The target was a YHS domain-containing protein from Flavobacteriaceae, possibly a single domain of it. Its site consisted mostly of loops, where tyrosines and prolines lay among acidic side chains.

Target sequence: MISYNLQAQSINIKKVAIEGYDVVAYHKGQAIEGTNRLSVKIRDVFYHFSSIENKALFKKNPKKYLPKYGGFCAIGIAIYDGKYNIDPEDFLIDNGELYLFCPDQIDNWIADQENLKRKAEIEWLKMEEKETKK

The starting design was a three-helix minibinder of 78 residues: MPAILTKIERRVLNAYETLKLMKEYTERTGQEGAFDPLDRDYLAFLEEQKAKLEAGERVDPAEVRRFKRERRQRRRQQ

Structure prediction before any mutation:
């Protein structure tokens, strides 16, 4: 009878947040790529930084710099019921919080920001609640 | 399709896929106004740029930037 040992294979796929853009640099008004030589791992996700200073700031207080909505498109959360991929060049800092957007949707957000932010908060809570009950 | 895509060409293809999914969501749910005429114009432009790549042509960065600038101006006038 045949037997095979295919099930023991482990796949080590490196996940890099925000296409390697420096999450601290966004809070300084810049969308810039970091380097894999300056990284911090949180769970299974790697964050790259463009400077030793930014890496140190992130390590001290990751919650201060992490984007809203798990780094997914804020418009997608607010009105498209989905976790859509972002363009790392499209960002907004609002009251110290980082928002990321699907391609060229940032102007749609700005045009209706108060309402869309309220909707995104509600919808994100629903998505998190669903994940917890699984 | 060119073997190696520029950063702008990769962004065009990603934007195409994203807007296509957003349009499909709107049609599936009947959510009026979520994917508006400016979004539809952008998707149509992205389809044209994608077709260029499929035909072996390149995407012109200046054309993309001009389109996005004009779209942004229209959005802010609403």
């Amino acid at each position: 009878m045949i037997s095979y040992n295919l099930q023991a294979q482990s796949i080590n796929i490196k996940k890099v947040a925000i296409e390697g853009y420096d999450v601290v640099a966004y809070h300084k008004g810049q969308a810039i790529e970091g380097t894999n030589r300056l990284s911090v791992k949180i769970r299974d996700v790697f964050y790259h930084f463009s400077s030793i200073e930014n890496k140190a700031l992130f390590k001290k207080n990751p919650k201060k710099y992490l984007p809203k909505y798990g780094g997914f498109c804020a418009i997608g959360i607010a009105i498209y019921d989905g976790k859509y991929n972002i363009d790392p060049e499209d960002f907004l800092i609002d009251n110290g919080e980082l928002y990321l957007f699907c391609p060229d949707q940032i102007d749609n957000w700005i045009a209706d920001q108060e309402n869309l932010k309220r909707k995104a908060e509600i919808e994100w809570l629903k998505m998190e609640e669903k994940e917890t009950k699984k | 399709m060119p073997a190696i895509l520029t950063k702008i060409e990769r962004r065009v293809l990603n934007a195409y896929e994203t807007l296509k999914l957003m349009k499909e969501y709107t049609e599936r749910t009947g959510q009026e106004g979520a994917f508006d005429p400016l979004d539809r114009d952008y998707l149509a432009f992205l389809e044209e740029q994608k077709a260029k790549l499929e035909a072996g042509e390149r995407v012109d960065p200046a054309e993309v930037r001009r389109f996005k600038r004009e779209r942004r101006q229209r959005r802010r006038q609403q």

On the target, I79, Y80, Y84, C102 and P103 offered nonpolar surface, while E19, E33, D81, D87, D104 and D107 supplied negative charge. All structures and outcomes here were predicted by computation, and none was measured. Each mutant was made from, and compared with, the best binder so far, called the parent.

## Mutant 1: position 22

Within the binder, the change of M to K at position 22 greatly decreased predicted affinity. In helix 1, the methionine had rested against target Y80, Y84 and Q105. The lysine mutant could not be placed reliably on the target, perhaps because burying a charge in that aromatic patch was too costly. Methionine stayed.

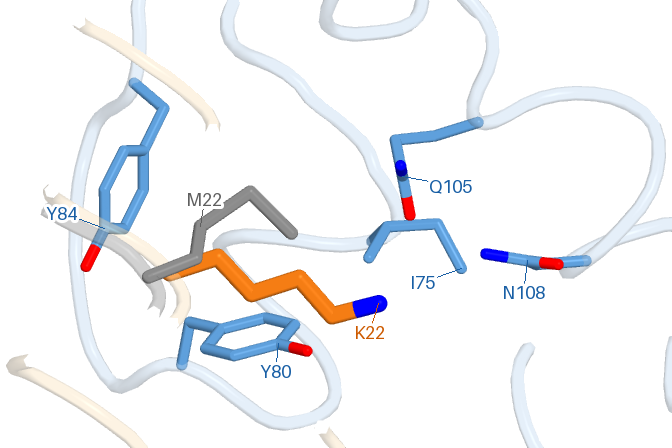
M to K at position 22, laid onto the parent's pose, with the old side chain gray, the new one orange, and target residues including Y80, Y84 and Q105 blue. Only one of the repeated predictions is pictured each time, with dashes for its possible hydrogen bonds; the description keeps to bonds found in a majority of the models.

## Mutant 2: position 15

A to I at position 15 weakened predicted affinity and was dropped. Both side chains reached target P103 from helix 1, but with isoleucine, binder T18 lost its contact with that proline. The branched side chain may have left the helix too little room to sit close.

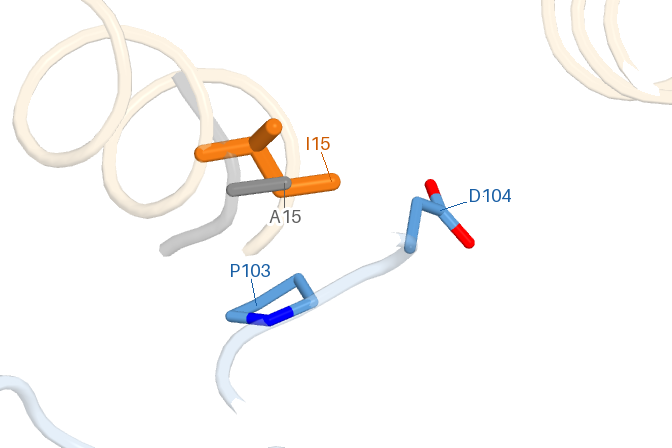
A to I at position 15, beside target P103 and D104.

## Mutant 3: position 34

With A to I at position 34, modelled binding improved, and this mutant became the parent. The loop residue kept its packing and backbone hydrogen bond with target Y80 and now reached I79 too, plausibly covering more nonpolar surface. Elsewhere, binder L19 met target P103, and binder R72 formed a salt bridge with target D104.

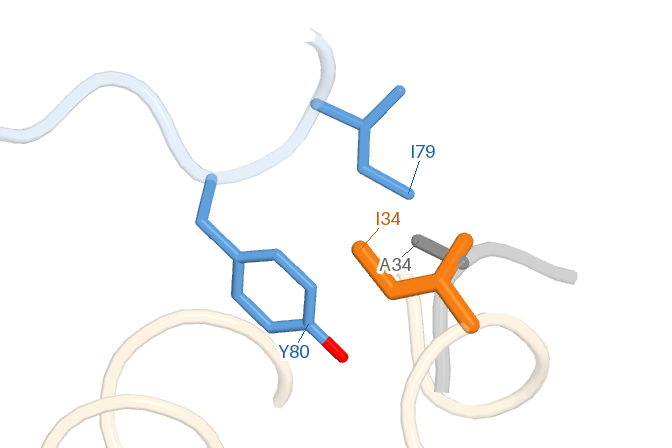
A to I at position 34, beside target I79 and Y80.

## Mutant 4: position 34

When I to F at position 34 was applied, binding was predicted to weaken. Phenylalanine still lay against target I79 and Y80, but the backbone hydrogen bond to Y80 disappeared, as did the salt bridge from binder R76 to target D107. The rigid ring may have been too bulky for this loop, and isoleucine was kept.

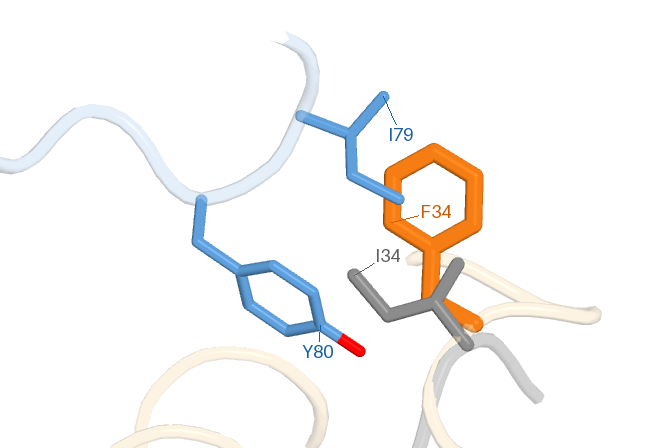
I to F at position 34, beside target I79 and Y80.

## Mutant 5: position 19

The mutant with L to F at position 19 stayed about level with the parent in predicted affinity and was not adopted. This helix 1 side chain moved from target P103 to D104 and Q105. Binder D39 and Y42 gained hydrogen bonds while binder K7 and R11 lost salt bridges, so gains and losses may have cancelled.

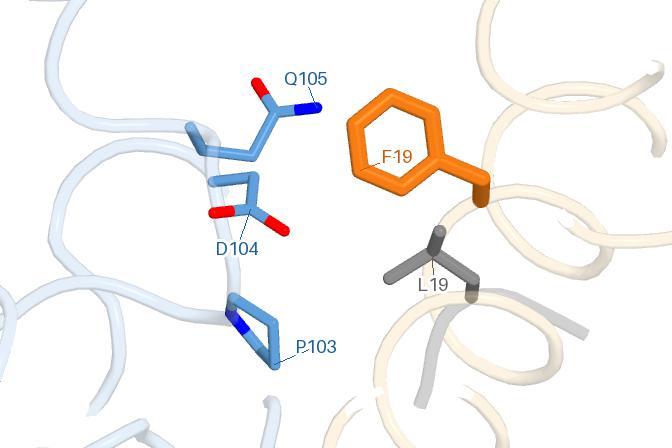
L to F at position 19, with target P103, D104 and Q105.

## Mutant 6: position 34

Changing I to L at position 34 did not appreciably alter predicted affinity, and isoleucine remained. Leucine only grazed target I79 and Y80 and lacked the backbone hydrogen bond. The contacts did not explain this tolerance, but it suggested that losing that bond was not the whole reason phenylalanine had fared worse.

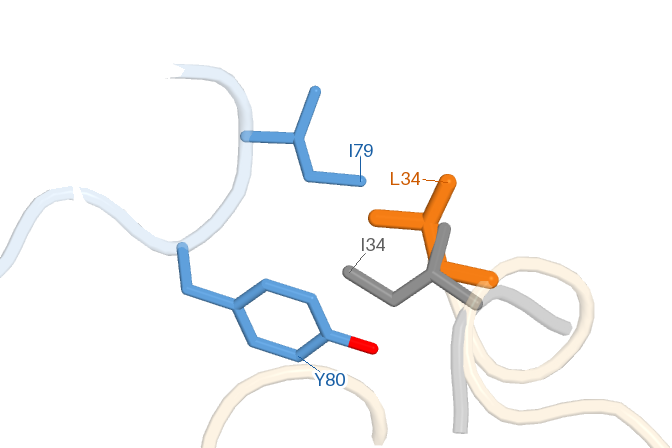
I to L at position 34, beside target I79 and Y80.

## Mutant 7: position 11

R to H at position 11 left computed affinity much as it was, and the parent was retained. From helix 1, arginine had paired with target E19 and leaned on P88, whereas histidine hydrogen-bonded to target D104. New hydrogen bonds from binder D39 and Y42 may have helped offset the lost charge pairing.

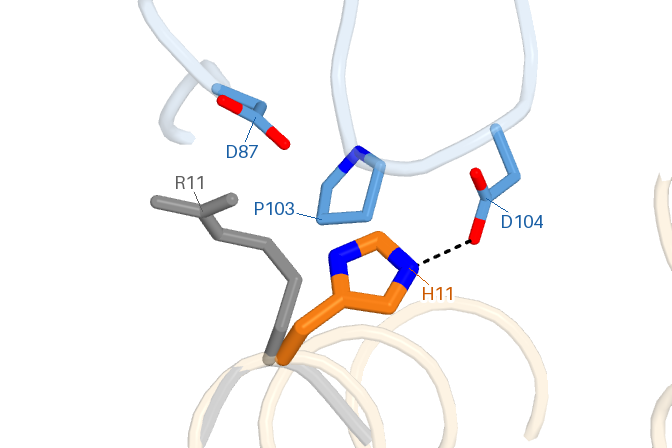
R to H at position 11, with the parent laid onto the new pose near target D87, P103 and D104.

## Mutant 8: positions 42 and 68

With Y to W at position 42 and K to Y at position 68, predicted binding suffered, and both were dropped. In helix 2, tryptophan hydrogen-bonded to target D104 but lost tyrosine's contact with P103. In helix 3, the new tyrosine lay against target D104, giving up lysine's salt bridge to D87. Losing a positive charge near this acidic surface may have hurt, although neither mutation was tested alone.

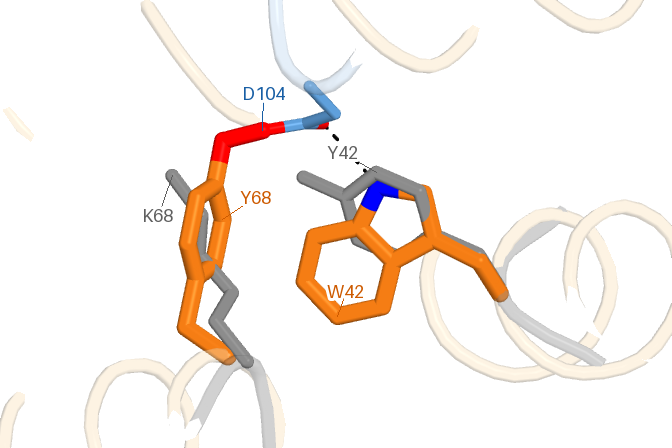
Y to W at position 42 and K to Y at position 68 near target D104, with the parent laid onto the new pose.

## Mutant 9: position 25

When Y to F at position 25 was applied, binding was expected to persist about unchanged. Either ring reached from helix 1 to target Y80 and D81, suggesting that the hydroxyl contributed little. Tyrosine was kept.

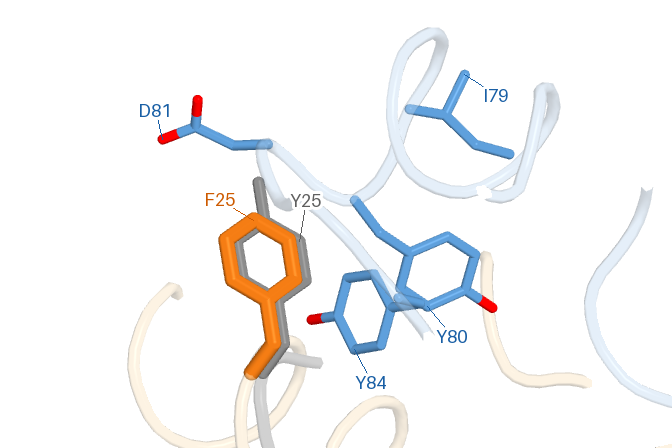
Y to F at position 25, with target I79, Y80, D81 and Y84.

## Mutant 10: positions 21 and 72

The mutant with L to F at position 21 and R to M at position 72 sank below the parent in predicted affinity and was set aside. Phenylalanine in helix 1 met target Y84 more fully than leucine had, but binder M22 lost that tyrosine. In helix 3, methionine made no lasting contact where arginine had paired with target D90 and D104. Either loss could have been responsible.

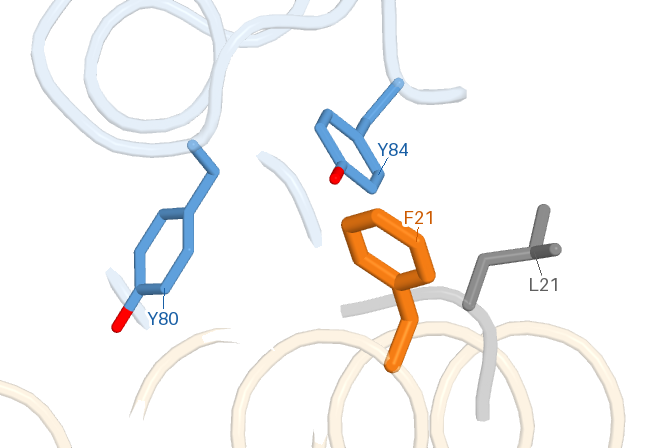
L to F at position 21, beside target Y80 and Y84.

## Mutant 11: position 11

The change of R to K at position 11 decreased predicted affinity, so arginine stayed. Lysine formed a salt bridge with target D87 in place of arginine's contacts with E19 and P88. Histidine had given up the same contacts without a penalty, so their loss alone did not explain the result.

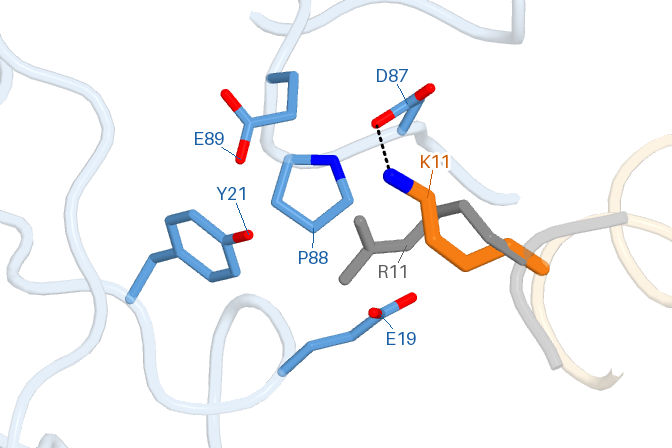
R to K at position 11, with target E19, D87 and P88.

## Mutant 12: positions 26 and 31

T to A at position 26, together with Q to R at position 31, improved predicted affinity, and both were carried forward. Alanine in helix 1 gave up threonine's contact with target Y80. In the loop, arginine hydrogen-bonded to the backbone of target I79, where the parent's glutamine had held no stable contact. Its longer reach may have helped, but the two effects could not be separated.

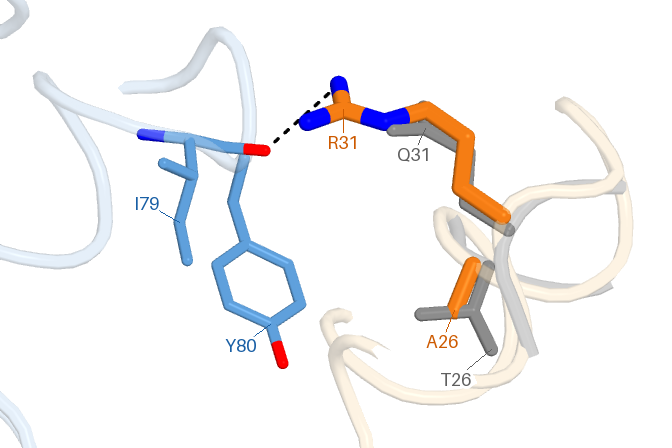
T to A at position 26 and Q to R at position 31, near target I79 and Y80.

## Mutant 13: positions 11 and 71

With R to Q at position 11 and R to K at position 71, modelled binding was largely unaffected, and neither was kept. Glutamine merely brushed target Y21, losing salt bridges to E19 and D87. Lysine in helix 3 preserved the packing and salt bridge with target D104, but not the hydrogen bond to its backbone. The charge at binder position 11 appeared dispensable in this pairing.

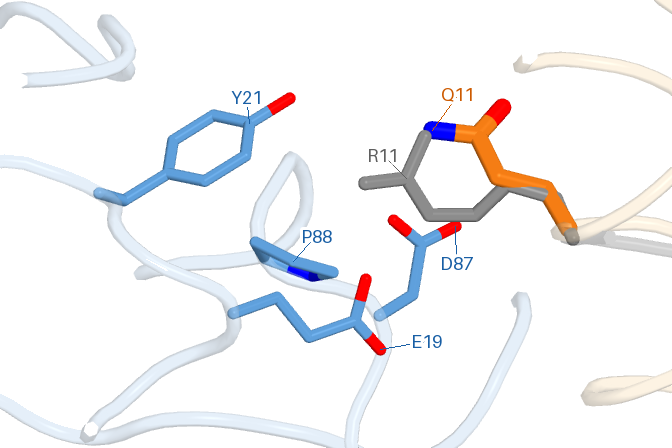
R to Q at position 11, with target E19, Y21, D87 and P88.

## Mutant 14: positions 25 and 39

When Y to N at position 25 and D to F at position 39 were applied, predicted binding weakened, and the parent stood. Asparagine traded ring packing against target Y80 and D81 for a hydrogen bond to Y84. Phenylalanine in helix 2 lost aspartate's hydrogen bond to target Q105 and scarcely reached the surface. The cost could not be assigned to either mutation.

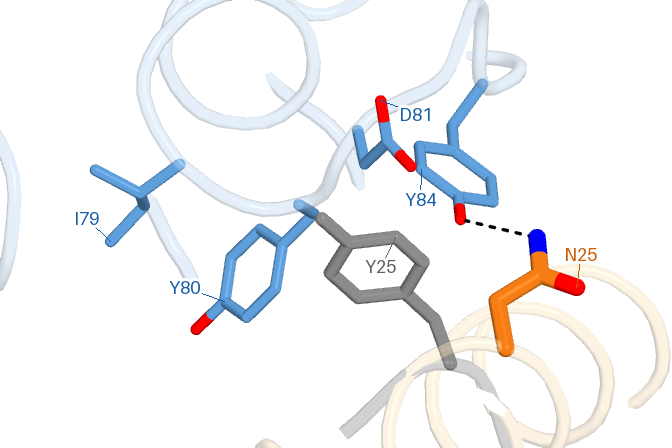
Y to N at position 25, with target Y80, D81 and Y84.

## Mutant 15: position 75

The mutant with R to N at position 75 roughly matched the parent in computed affinity and was not adopted. Arginine in helix 3 had touched target D107 and N108, hydrogen-bonding to the latter. Asparagine touched and hydrogen-bonded to D107, apparently an even exchange.

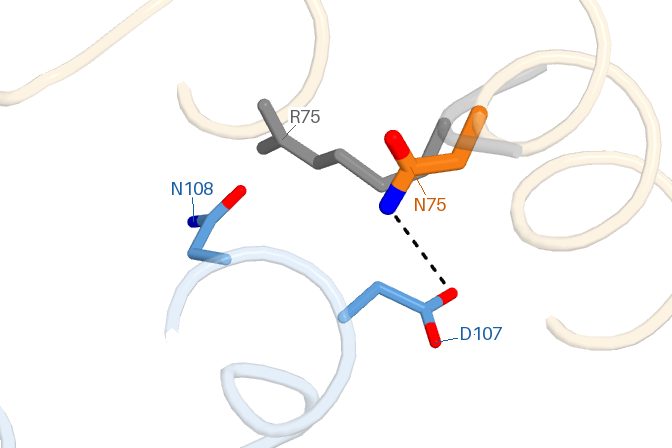
R to N at position 75, beside target D107 and N108.

## Mutant 16: position 15

Changing A to T at position 15 decreased predicted affinity, and alanine remained. Threonine still met target P103, but binder L19 and Y42 both lost it, and binder D39 came near the like charge of target D104. As with isoleucine, a larger, branched residue seemed to disturb the packing around the proline.

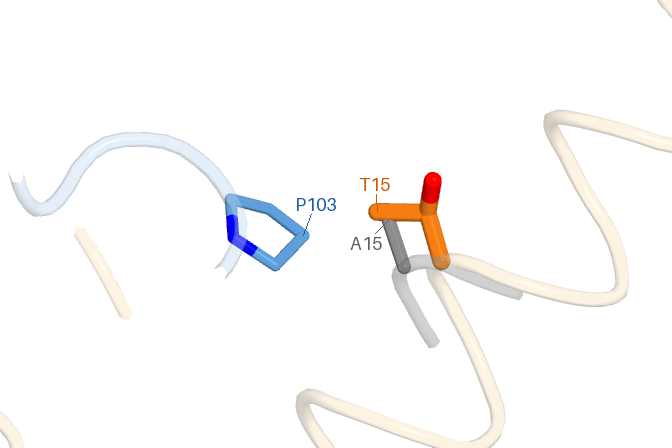
A to T at position 15, beside target P103.

## Mutant 17: position 71

R to Q at position 71 improved predicted affinity and gave a new parent. Glutamine lay against target D104 and hydrogen-bonded to it, without arginine's salt bridge. Binder R75 took over the hydrogen bond to the D104 backbone, and the backbone of binder F35 bonded to target Y80. The shorter side chain may have let the binder settle better, although binder D39 drew close to the like-charged D104.

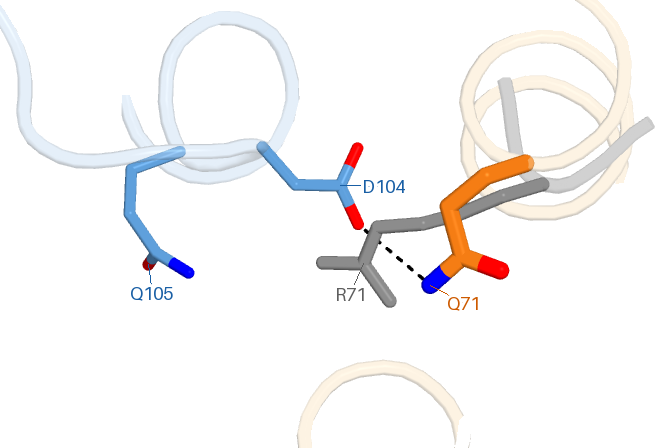
R to Q at position 71, beside target D104 and Q105.

## Mutant 18: position 21

With L to Q at position 21, predicted binding was essentially unaffected, and leucine stayed. Glutamine maintained the contact with target Y84 and added a hydrogen bond to target N5, suggesting that this position did not need to be strictly nonpolar.

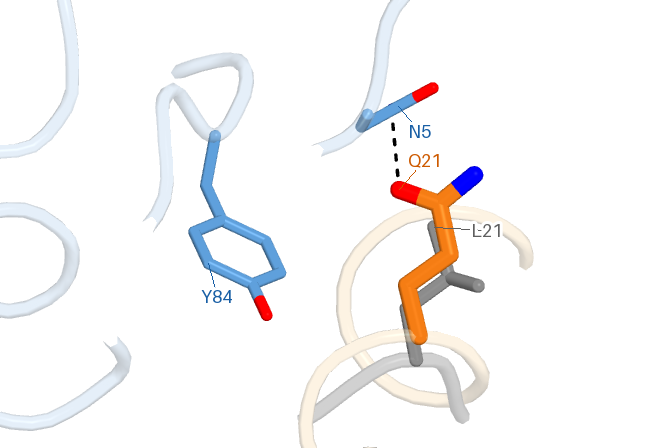
L to Q at position 21, beside target N5 and Y84.

## Mutant 19: position 25

When Y to E at position 25 was applied, binding was expected to remain about the same, and tyrosine was retained. Glutamate only skimmed target Y80 and Y84, where the ring had lain against Y80 and D81, and binder F35 lost its backbone hydrogen bond. A new salt bridge from binder R31 to target D81 may have compensated.

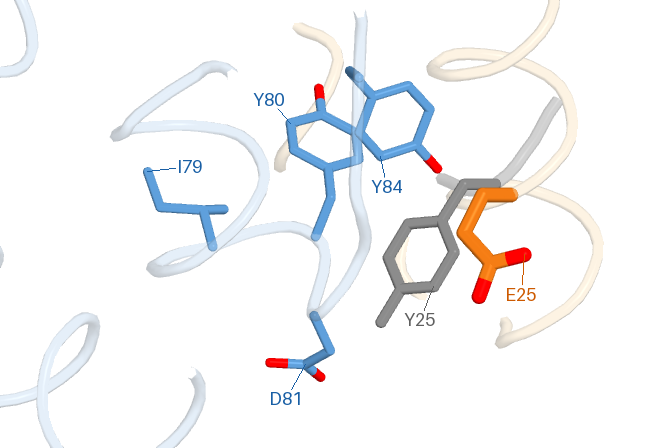
Y to E at position 25, with target Y80, D81 and Y84.

## The final design and what the predictions favored

The best design was mutant 17, predicted to bind far better than the start, with a confidently modelled interface. It carried T to A at position 26, Q to R at position 31, A to I at position 34 and R to Q at position 71.

Final sequence: MPAILTKIERRVLNAYETLKLMKEYAERTGREGIFDPLDRDYLAFLEEQKAKLEAGERVDPAEVRRFKREQRQRRRQQ

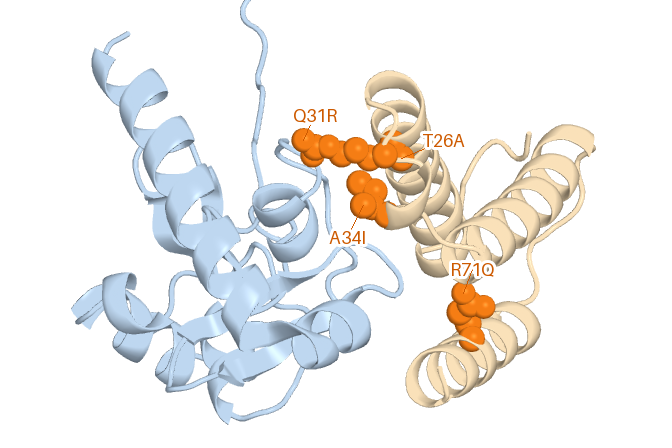
The final complex, with the target pale blue, the binder pale orange, and side chains that differ from the start as orange spheres.

The predictions favored nonpolar cover for the patch around target Y80 and Y84, with methionine at binder position 22 and isoleucine or leucine at position 34. Binder A26 and R31 were favored as a pair, although the arginine's hydrogen bond did not persist in the final model. Near target P103, a small alanine at binder position 15 did best, seemingly leaving room for binder L19 and Y42 to pack.

Along the acidic stretch of target D87, D104 and D107, the favored binder placed positive side chains at positions 68, 72 and 75 and a neutral glutamine at 71, with asparagine an acceptable substitute at 75. Binder position 21 also tolerated glutamine, position 25 phenylalanine or glutamate, and position 11 histidine.

Above all, the predictions disfavored lysine at binder position 22, followed by isoleucine or threonine at 15, phenylalanine at 34 and lysine at 11. They also counted against the paired mutations that put aromatic or nonpolar residues in place of binder D39, K68 or R72.